# Designing a minibinder for phosphopantetheine adenylyltransferase

The target is phosphopantetheine adenylyltransferase from Euryarchaeota.

Target sequence: MTRKYKKIAFSGSFAPLHKGHELVIRKAITLSESLVIGLTSDEYLRRKGVFMPYNKRKEELEKLFSKLNFDKYEIVEINGPFDEKAMDKDIEAIILTEENLDKGKKLNEIRESRGIKPLDLVVIPLVLAEDGEKISSTRIRRGEIDRNGRIIKNKVRN

Starting minibinder, 63 residues: SKKYSKEEKEEIARMFLEALRKMEYLYYSDDDARYVLRSYGFNDREIEKVIRQWRRIKRELLQ

Computed backbone of the complex, before any changes:
Amino acid sequence: MTRKYKKIAFSGSFAPLHKGHELVIRKAITLSESLVIGLTSDEYLRRKGVFMPYNKRKEELEKLFSKLNFDKYEIVEINGPFDEKAMDKDIEAIILTEENLDKGKKLNEIRESRGIKPLDLVVIPLVLAEDGEKISSTRIRRGEIDRNGRIIKNKVRN
Amino acid sequence: SKKYSKEEKEEIARMFLEALRKMEYLYYSDDDARYVLRSYGFNDREIEKVIRQWRRIKRELLQ
Repeated sequence: MTRKYKKIAFSGSFAPLHKGHELVIRKAITLSESLVIGLTSDEYLRRKGVFMPYNKRKEELEKLFSKLNFDKYEIVEINGPFDEKAMDKDIEAIILTEENLDKGKKLNEIRESRGIKPLDLVVIPLVLAEDGEKISSTRIRRGEIDRNGRIIKNKVRN
Repeated sequence: SKKYSKEEKEEIARMFLEALRKMEYLYYSDDDARYVLRSYGFNDREIEKVIRQWRRIKRELLQ
């Protein structure tokens, strides 16, 4: 059984993990023998006004990988999209949503400036919620939708 | 693990309470909020001071 890549990267905050992230991870598993998840630090997130602890976000990812019966993954803490861990020579591709394409291109500029092979950029469309709008972690944190993109009818606000 | 100065903790608390005012984290229990603050190195006294404000804001948002 031969995958296109030996190691693919996927980075994000996963604050919280949702169906959109799951579908990207499912695609990554079909493309690569192993997966490196770059998980943003609490320091990085607080600067963006997001307050979901690293260990809880990591636990949700671990539960997802267990559900997918996939164990060839590593979760590494990063301080942003251009963290030194993204310069690993063994990473062959990065999978990302279309809204993050510019960050992927910039990452490749940095890798090339350091003599490191650029990554294949694997671009995935955004996943929509039940109401036709994108699934986003902000909407979930506000209680507008659940992690599967379903509208929450008993919201605590008017 | 980064250590935060008093001034940084005050900023963290302000931003966390502001996120709640924007209707984020309403589903967090008081203990969830305590866990967040502890992950940034707040001690028990600092935590309970912020939690009093957290509870007040939640009550206002839920009516």

Every structure and change in binding described here comes from computation, and none has been observed in an experiment.

## The binder's central loop and helices

The first design combines Tyr25Phe, in the binder's central loop, with Tyr35Glu, Ser39Ala and Tyr40Phe in helix 2, and is disfavored by the calculation. In the starting design, Tyr25 hydrogen-bonds to the target's Arg141 and Phe51 backbone, Tyr40 hydrogen-bonds to the backbone of target Asp42, and Tyr35 rests against target Pro53 and Lys56. Phenylalanine lacks tyrosine's hydroxyl, so lost hydrogen bonds may contribute. However, the variant has no reliable modelled pose, and no single substitution can be blamed.

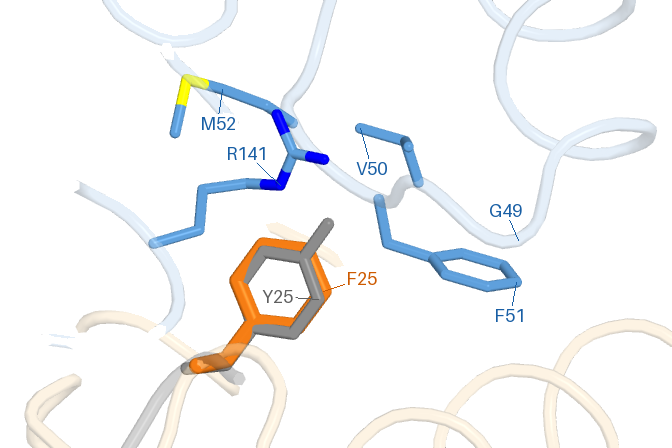
Tyr25Phe near target Phe51 and Arg141, with the old side chain in gray, the new one in orange and target residues in blue. Throughout, dashed lines are the polar contacts of just the one model drawn; a bond that most other predictions lack is treated as absent in the text.

Next come Ile12Val in helix 1, Leu26Tyr and Tyr28Thr in the loop, and Ser39Phe in helix 2. The result is a predicted loss, again without a trustworthy pose. Originally, Ile12 leans on target Arg46, Leu26 touches target Val156, and Tyr28 hydrogen-bonds to the target's Phe51 backbone. The shorter valine and threonine might fall short of their partners, or the larger rings might crowd the interface.

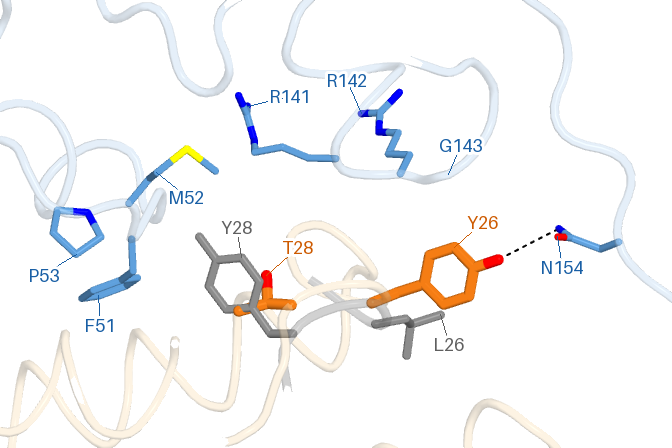
Leu26Tyr and Tyr28Thr, with target Phe51, Met52, Arg141 and Arg142.

Glu11Ala in helix 1 and Leu62Ala in helix 3 are also disfavored by the calculation. Glu11 only grazes target Arg46, Leu62 has no lasting contact, and the variant cannot be placed with confidence. The contacts do not explain this loss, and the starting design remains the incumbent, the best so far.

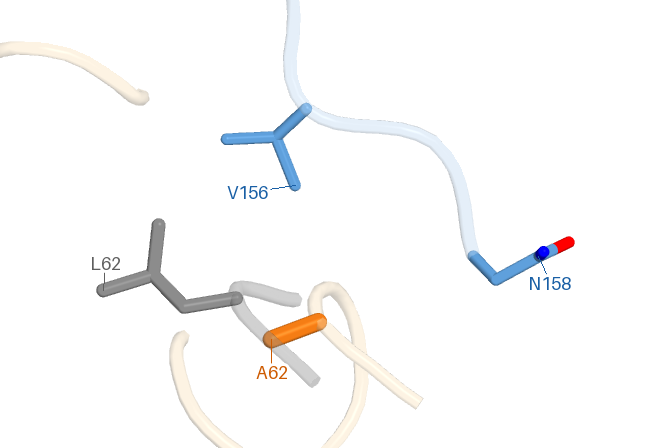
Leu62Ala, with target Val156 and Asn158.

## Around the target's Arg46, Phe51 and Arg141

Pairing Met15Glu in helix 1 with Tyr25His in the loop gives a predicted gain. Met15 simply lies against target Phe51, whereas Glu15 keeps that contact and adds a salt bridge to target Arg46. His25 retains the hydrogen bond to the Phe51 backbone and nestles against target Val50, Phe51 and Arg141, though it gives up the tyrosine's hydrogen bonds to Arg141. The new charge pair is a plausible source of the gain, but the substitutions are not separated here. Both are carried forward.

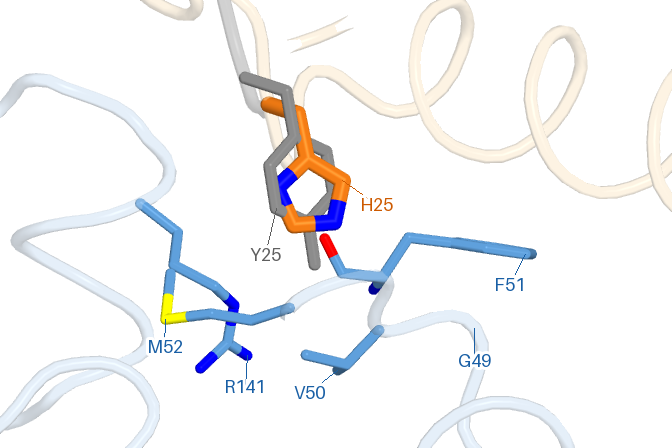
Tyr25His among target Val50, Phe51 and Arg141.

With Glu15Arg and the loop substitution Glu24Ser, the predicted loss is large. In the incumbent, Glu15 pairs with target Arg46, and Glu24 forms salt bridges with target Arg141 and Arg142. This design removes both acids and puts a positive charge where Arg46 had a negative partner. No dependable pose emerges, but a poorer charge match to this arginine-rich surface is a reasonable inference.

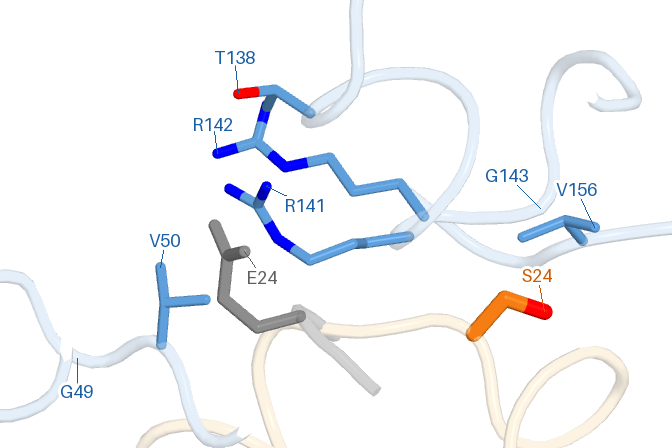
Glu24Ser near target Arg141 and Arg142, with the variant laid onto the earlier design's pose.

## The target's Lys56 and the binder's loop backbone

Met23Gly in the loop, together with Tyr35Glu in helix 2, is favored by the calculation and becomes the incumbent. Tyr35 sat against target Pro53; Glu35 instead reaches target Lys56 and forms a salt bridge. Gly23 gives up the methionine's contact with target Val156 and only brushes Arg141 and Arg142. Either the added charge pair or a more flexible loop could help. Tyr35Glu was also part of the first design, a reminder that a group's result is not a verdict on each member.

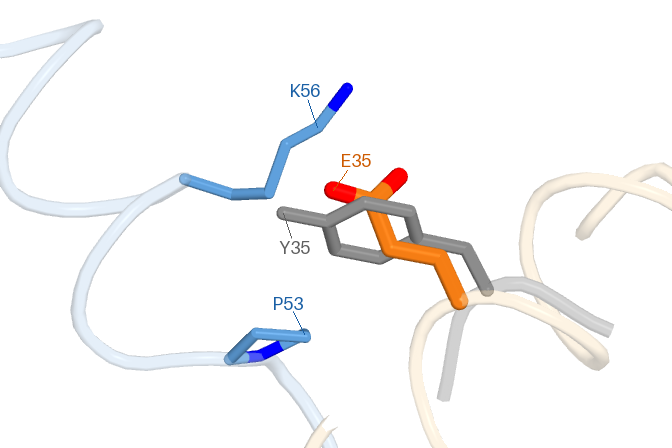
Tyr35Glu beside target Pro53 and Lys56.

On its own, Tyr27Gly in the loop brings a large predicted gain. The tyrosine lay against target Arg142 and Gly143. With it gone, the backbones of binder Gly27 and Leu26 both hydrogen-bond to the backbone of target Arg141. Leu26 also settles against Arg142 and binder Tyr28 against Arg141, while His25 loses its contact with Arg141. Glycine has no side chain and can adopt backbone angles that other residues rarely do, so it probably lets the main chains draw together. Gly27 is kept.

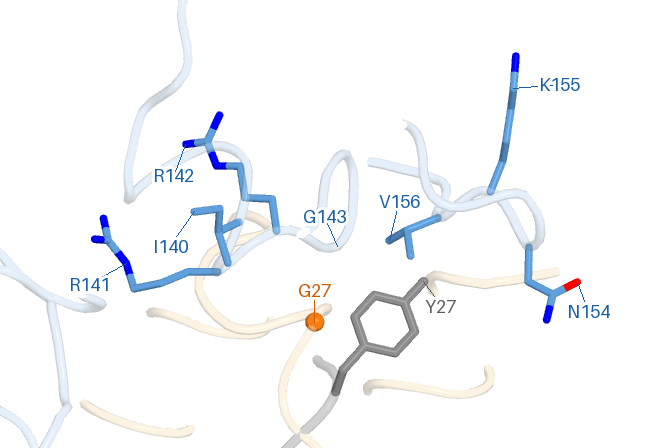
Tyr27Gly next to target Arg141, Arg142 and Gly143.

## Facing the target's Gly49 and Phe51

The calculation strongly disfavors Ala19Tyr in helix 1 combined with Glu35Arg in helix 2. Ala19 touches target Phe51, and the tyrosine extends that contact to Gly49. Arg35, meanwhile, replaces the salt bridge to target Lys56 with a close approach between positive charges. Binder Glu24 also loses its bridge to Arg141, and His25 its contact with Val50. Repulsion is a likely contributor, although the bulk of Tyr19 may matter too.

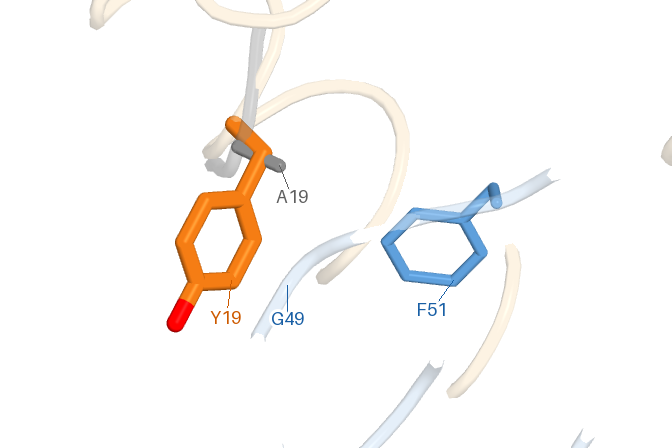
Ala19Tyr beside target Gly49 and Phe51.

A design with Glu11Gln and Ala19Ser in helix 1, Ser29Thr in the loop and Trp54Phe in helix 3 yields a predicted gain. Ser19 trades alanine's contact with target Phe51 for a hydrogen bond to the Gly49 backbone, a natural partner for a small hydroxyl group. Position 11 still only skims target Arg46, positions 29 and 54 make no steady contact, and binder Tyr40 eases off Arg46. The serine is the most visible change, but that does not establish it as the cause. All four substitutions pass into the new incumbent.

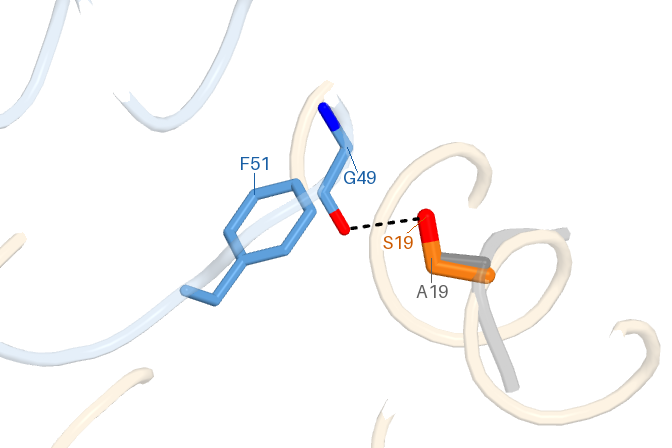
Ala19Ser with target Gly49 and Phe51.

## Between the target's Phe51 and Arg141

Tyr28Arg, alone in the loop, produces a large predicted loss. Tyr28 spans two stretches of the target, hydrogen-bonding to the Phe51 backbone while lying against Met52 and Arg141. Arginine makes only glancing contact with Phe51 and Met52. The binder shifts, Ser19 loses its hydrogen bond, and Glu24 and His25 leave target Val50. The tyrosine's ring and hydroxyl appear to hold the loop in place, and a positive charge is probably unwelcome near Arg141.

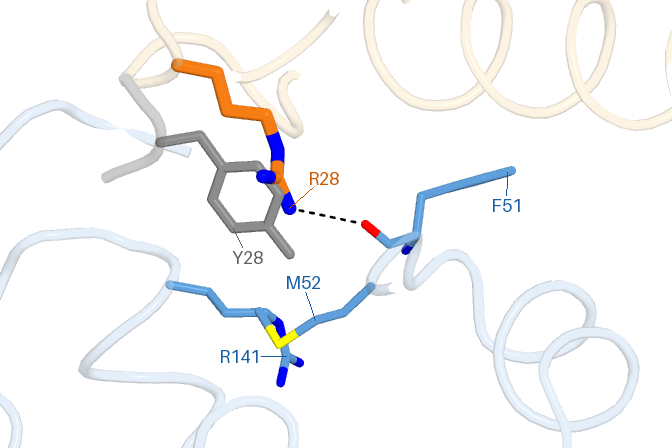
Tyr28Arg with target Phe51, Met52 and Arg141.

Gly27Gln in the loop and Leu61Met in helix 3 are heavily disfavored by the calculation. Gln27 loses the backbone hydrogen bond to target Arg141, and neighboring Leu26 comes away from Arg142. Binder Ser19 also loses its bond to Gly49. Position 61 merely goes from a faint contact with target Arg157 to no steady one. Although Gly27Gln is not isolated, the result agrees with Tyr27Gly: a side chain here seems to obstruct the backbone pairing.

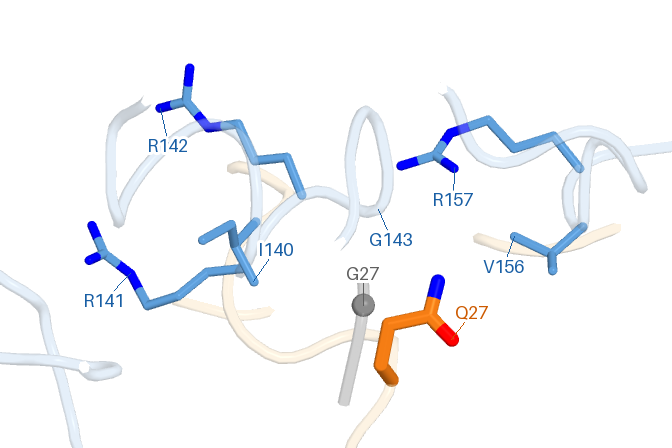
Gly27Gln near target Arg141, Arg142 and Gly143.

## The binder's C-terminus

Gln63Lys, at the binder's tip, leaves predicted binding essentially unchanged. Neither residue holds a steady contact with the target, which may be why the added positive charge is tolerated. The incumbent keeps Gln63.

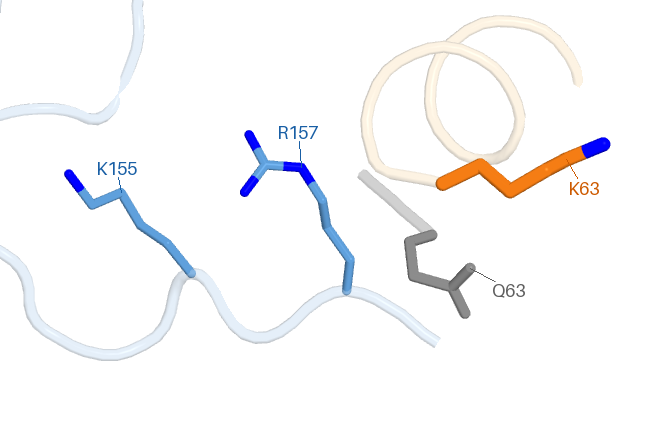
Gln63Lys, with target Lys155 and Arg157.

## Along the target's Gly49 to Met52 loop

For His25Trp in the binder's loop, the calculation returns a large loss. Histidine touches target Val50 and Phe51 and hydrogen-bonds to the Phe51 backbone. Tryptophan lies against Phe51 and Met52 and gains a backbone hydrogen bond to Arg141, but no longer bonds to the Phe51 backbone. Binder Tyr28 loses its bond to that backbone too, and Glu24 leaves Val50. The larger ring seems to make its new contacts by disturbing more valuable ones.

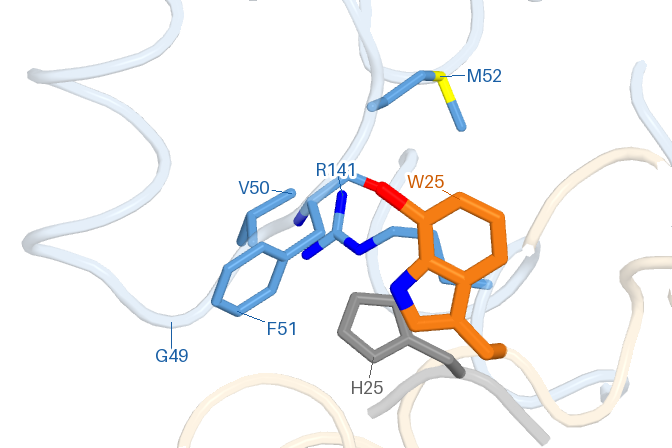
His25Trp among target Val50, Phe51, Met52 and Arg141.

Ser19Ala in helix 1, Tyr28Leu in the loop, Tyr40Gln in helix 2 and Asp44Glu in helix 3 together give a large predicted loss, with no credible pose. Alanine and leucine side chains cannot make the hydrogen bonds that Ser19 and Tyr28 offer to the target's Gly49 and Phe51. Tyr40 is only loosely engaged in the incumbent, and Asp44 has no steady contact. Losing Tyr28 is a reasonable suspect, given Tyr28Arg, but the blame cannot be divided.

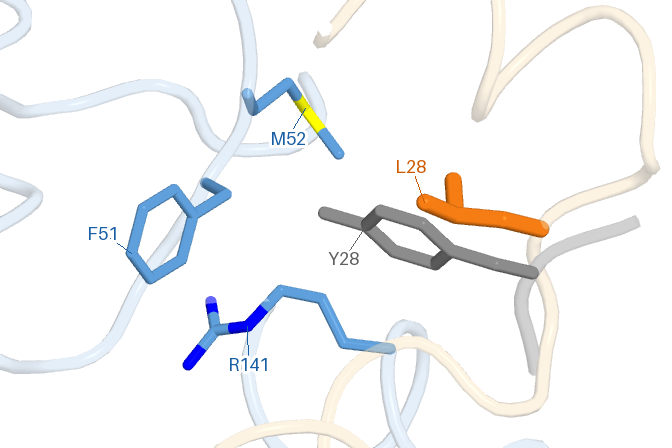
Tyr28Leu with target Phe51, Met52 and Arg141.

Ser19Gln in helix 1 comes out about level with the incumbent in the calculation. Glutamine rests against target Gly49 instead of hydrogen-bonding to its backbone. Binder Tyr40 gains contact with Phe51, while Glu24 leaves Val50 and binder Asp32 loses a salt bridge to Lys56. The serine's hydrogen bond therefore looks replaceable, which cautions against crediting it for the earlier gain. Ser19 stays.

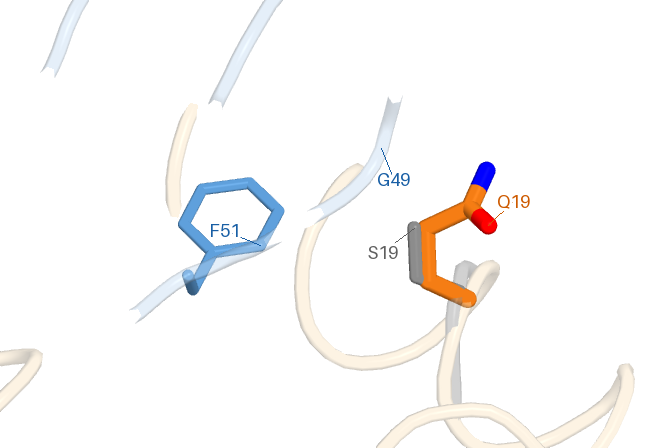
Ser19Gln beside target Gly49 and Phe51.

## Opposite the target's Lys56 and Arg46

Combining Tyr28Arg in the loop with Glu35Lys in helix 2 leads to a large predicted loss. Neither new side chain keeps a steady hold on the target. Tyr28's contacts with target Phe51, Met52 and Arg141 disappear, as do the salt bridges from binder Glu35 and Asp32 to Lys56. Lysine is a poor charge match for Lys56, but Tyr28Arg is already strongly disfavored alone, so the cost of Lys35 is unknown.

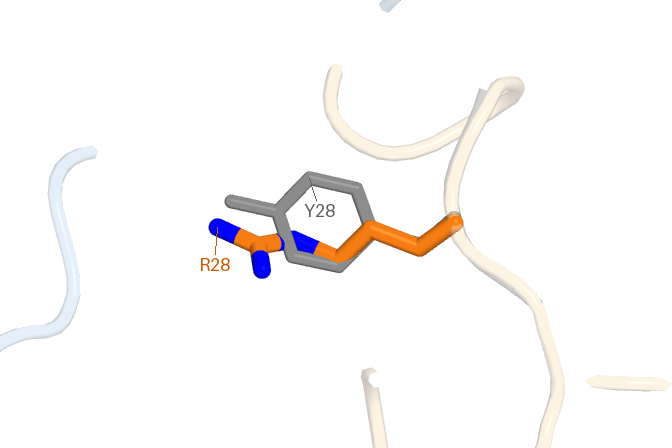
Tyr28Arg, with the old binder laid onto the new pose and no target residue close enough to be drawn.

Glu15Gly in helix 1 is disfavored by the calculation. Glycine gives up the salt bridge to target Arg46 and keeps only a trace of the contact with Phe51. Binder Ile12, Ser19 and Val36 gain packing contacts, while Asp32 loses its bridge to Lys56. The result supports a useful role for Glu15, though glycine's tendency to destabilize helices could also contribute.

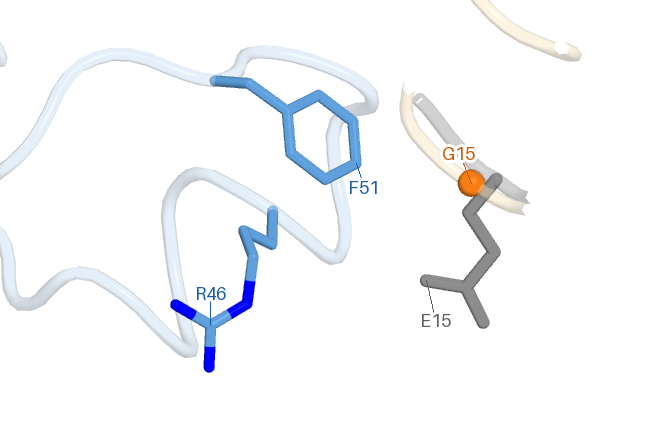
Glu15Gly with target Arg46 and Phe51.

## The whole interface

The best design overall carries Glu11Gln, Met15Glu, Ala19Ser, Met23Gly, Tyr25His, Tyr27Gly, Ser29Thr, Tyr35Glu and Trp54Phe. It shows a large predicted gain over the start, and its interface is modelled with confidence.

Final sequence: SKKYSKEEKEQIAREFLESLRKGEHLGYTDDDAREVLRSYGFNDREIEKVIRQFRRIKRELLQ

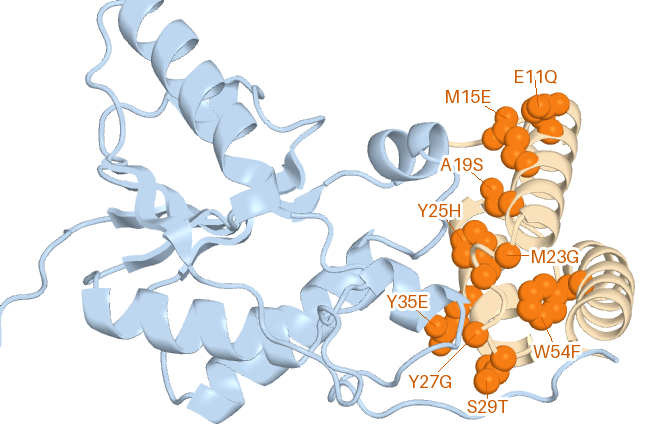
The final complex, with the target in pale blue, the binder in pale orange and side chains that differ from the start as orange spheres.

The predictions favor a binder whose central loop fits closely between the target's Phe51 and Arg141. Binder position 27 prefers glycine, which appears to let the backbones of residues 26 and 27 pair with Arg141. His25 and Tyr28 supply polar rings that pack against the target while hydrogen-bonding to its Phe51 backbone. The clearest evidence comes from these three positions, where single substitutions have large predicted effects.

Around that loop, the favored designs answer the target's positive charges with acids: Glu15 for Arg46, Glu24 for Arg141 and Arg142, and Glu35 and Asp32 for Lys56. Binder Phe16 and Val36 provide hydrophobic contact with Phe51, though neither is varied here. Position 19 accepts serine or glutamine beside the target's Gly49.

The predictions argue against tryptophan at binder position 25, a bulky side chain at 27, arginine at 28 and glycine at 15. Positive charges at 15 or 35, and the removal of the acid at 24, also look unfavorable, although those changes appear only alongside other substitutions.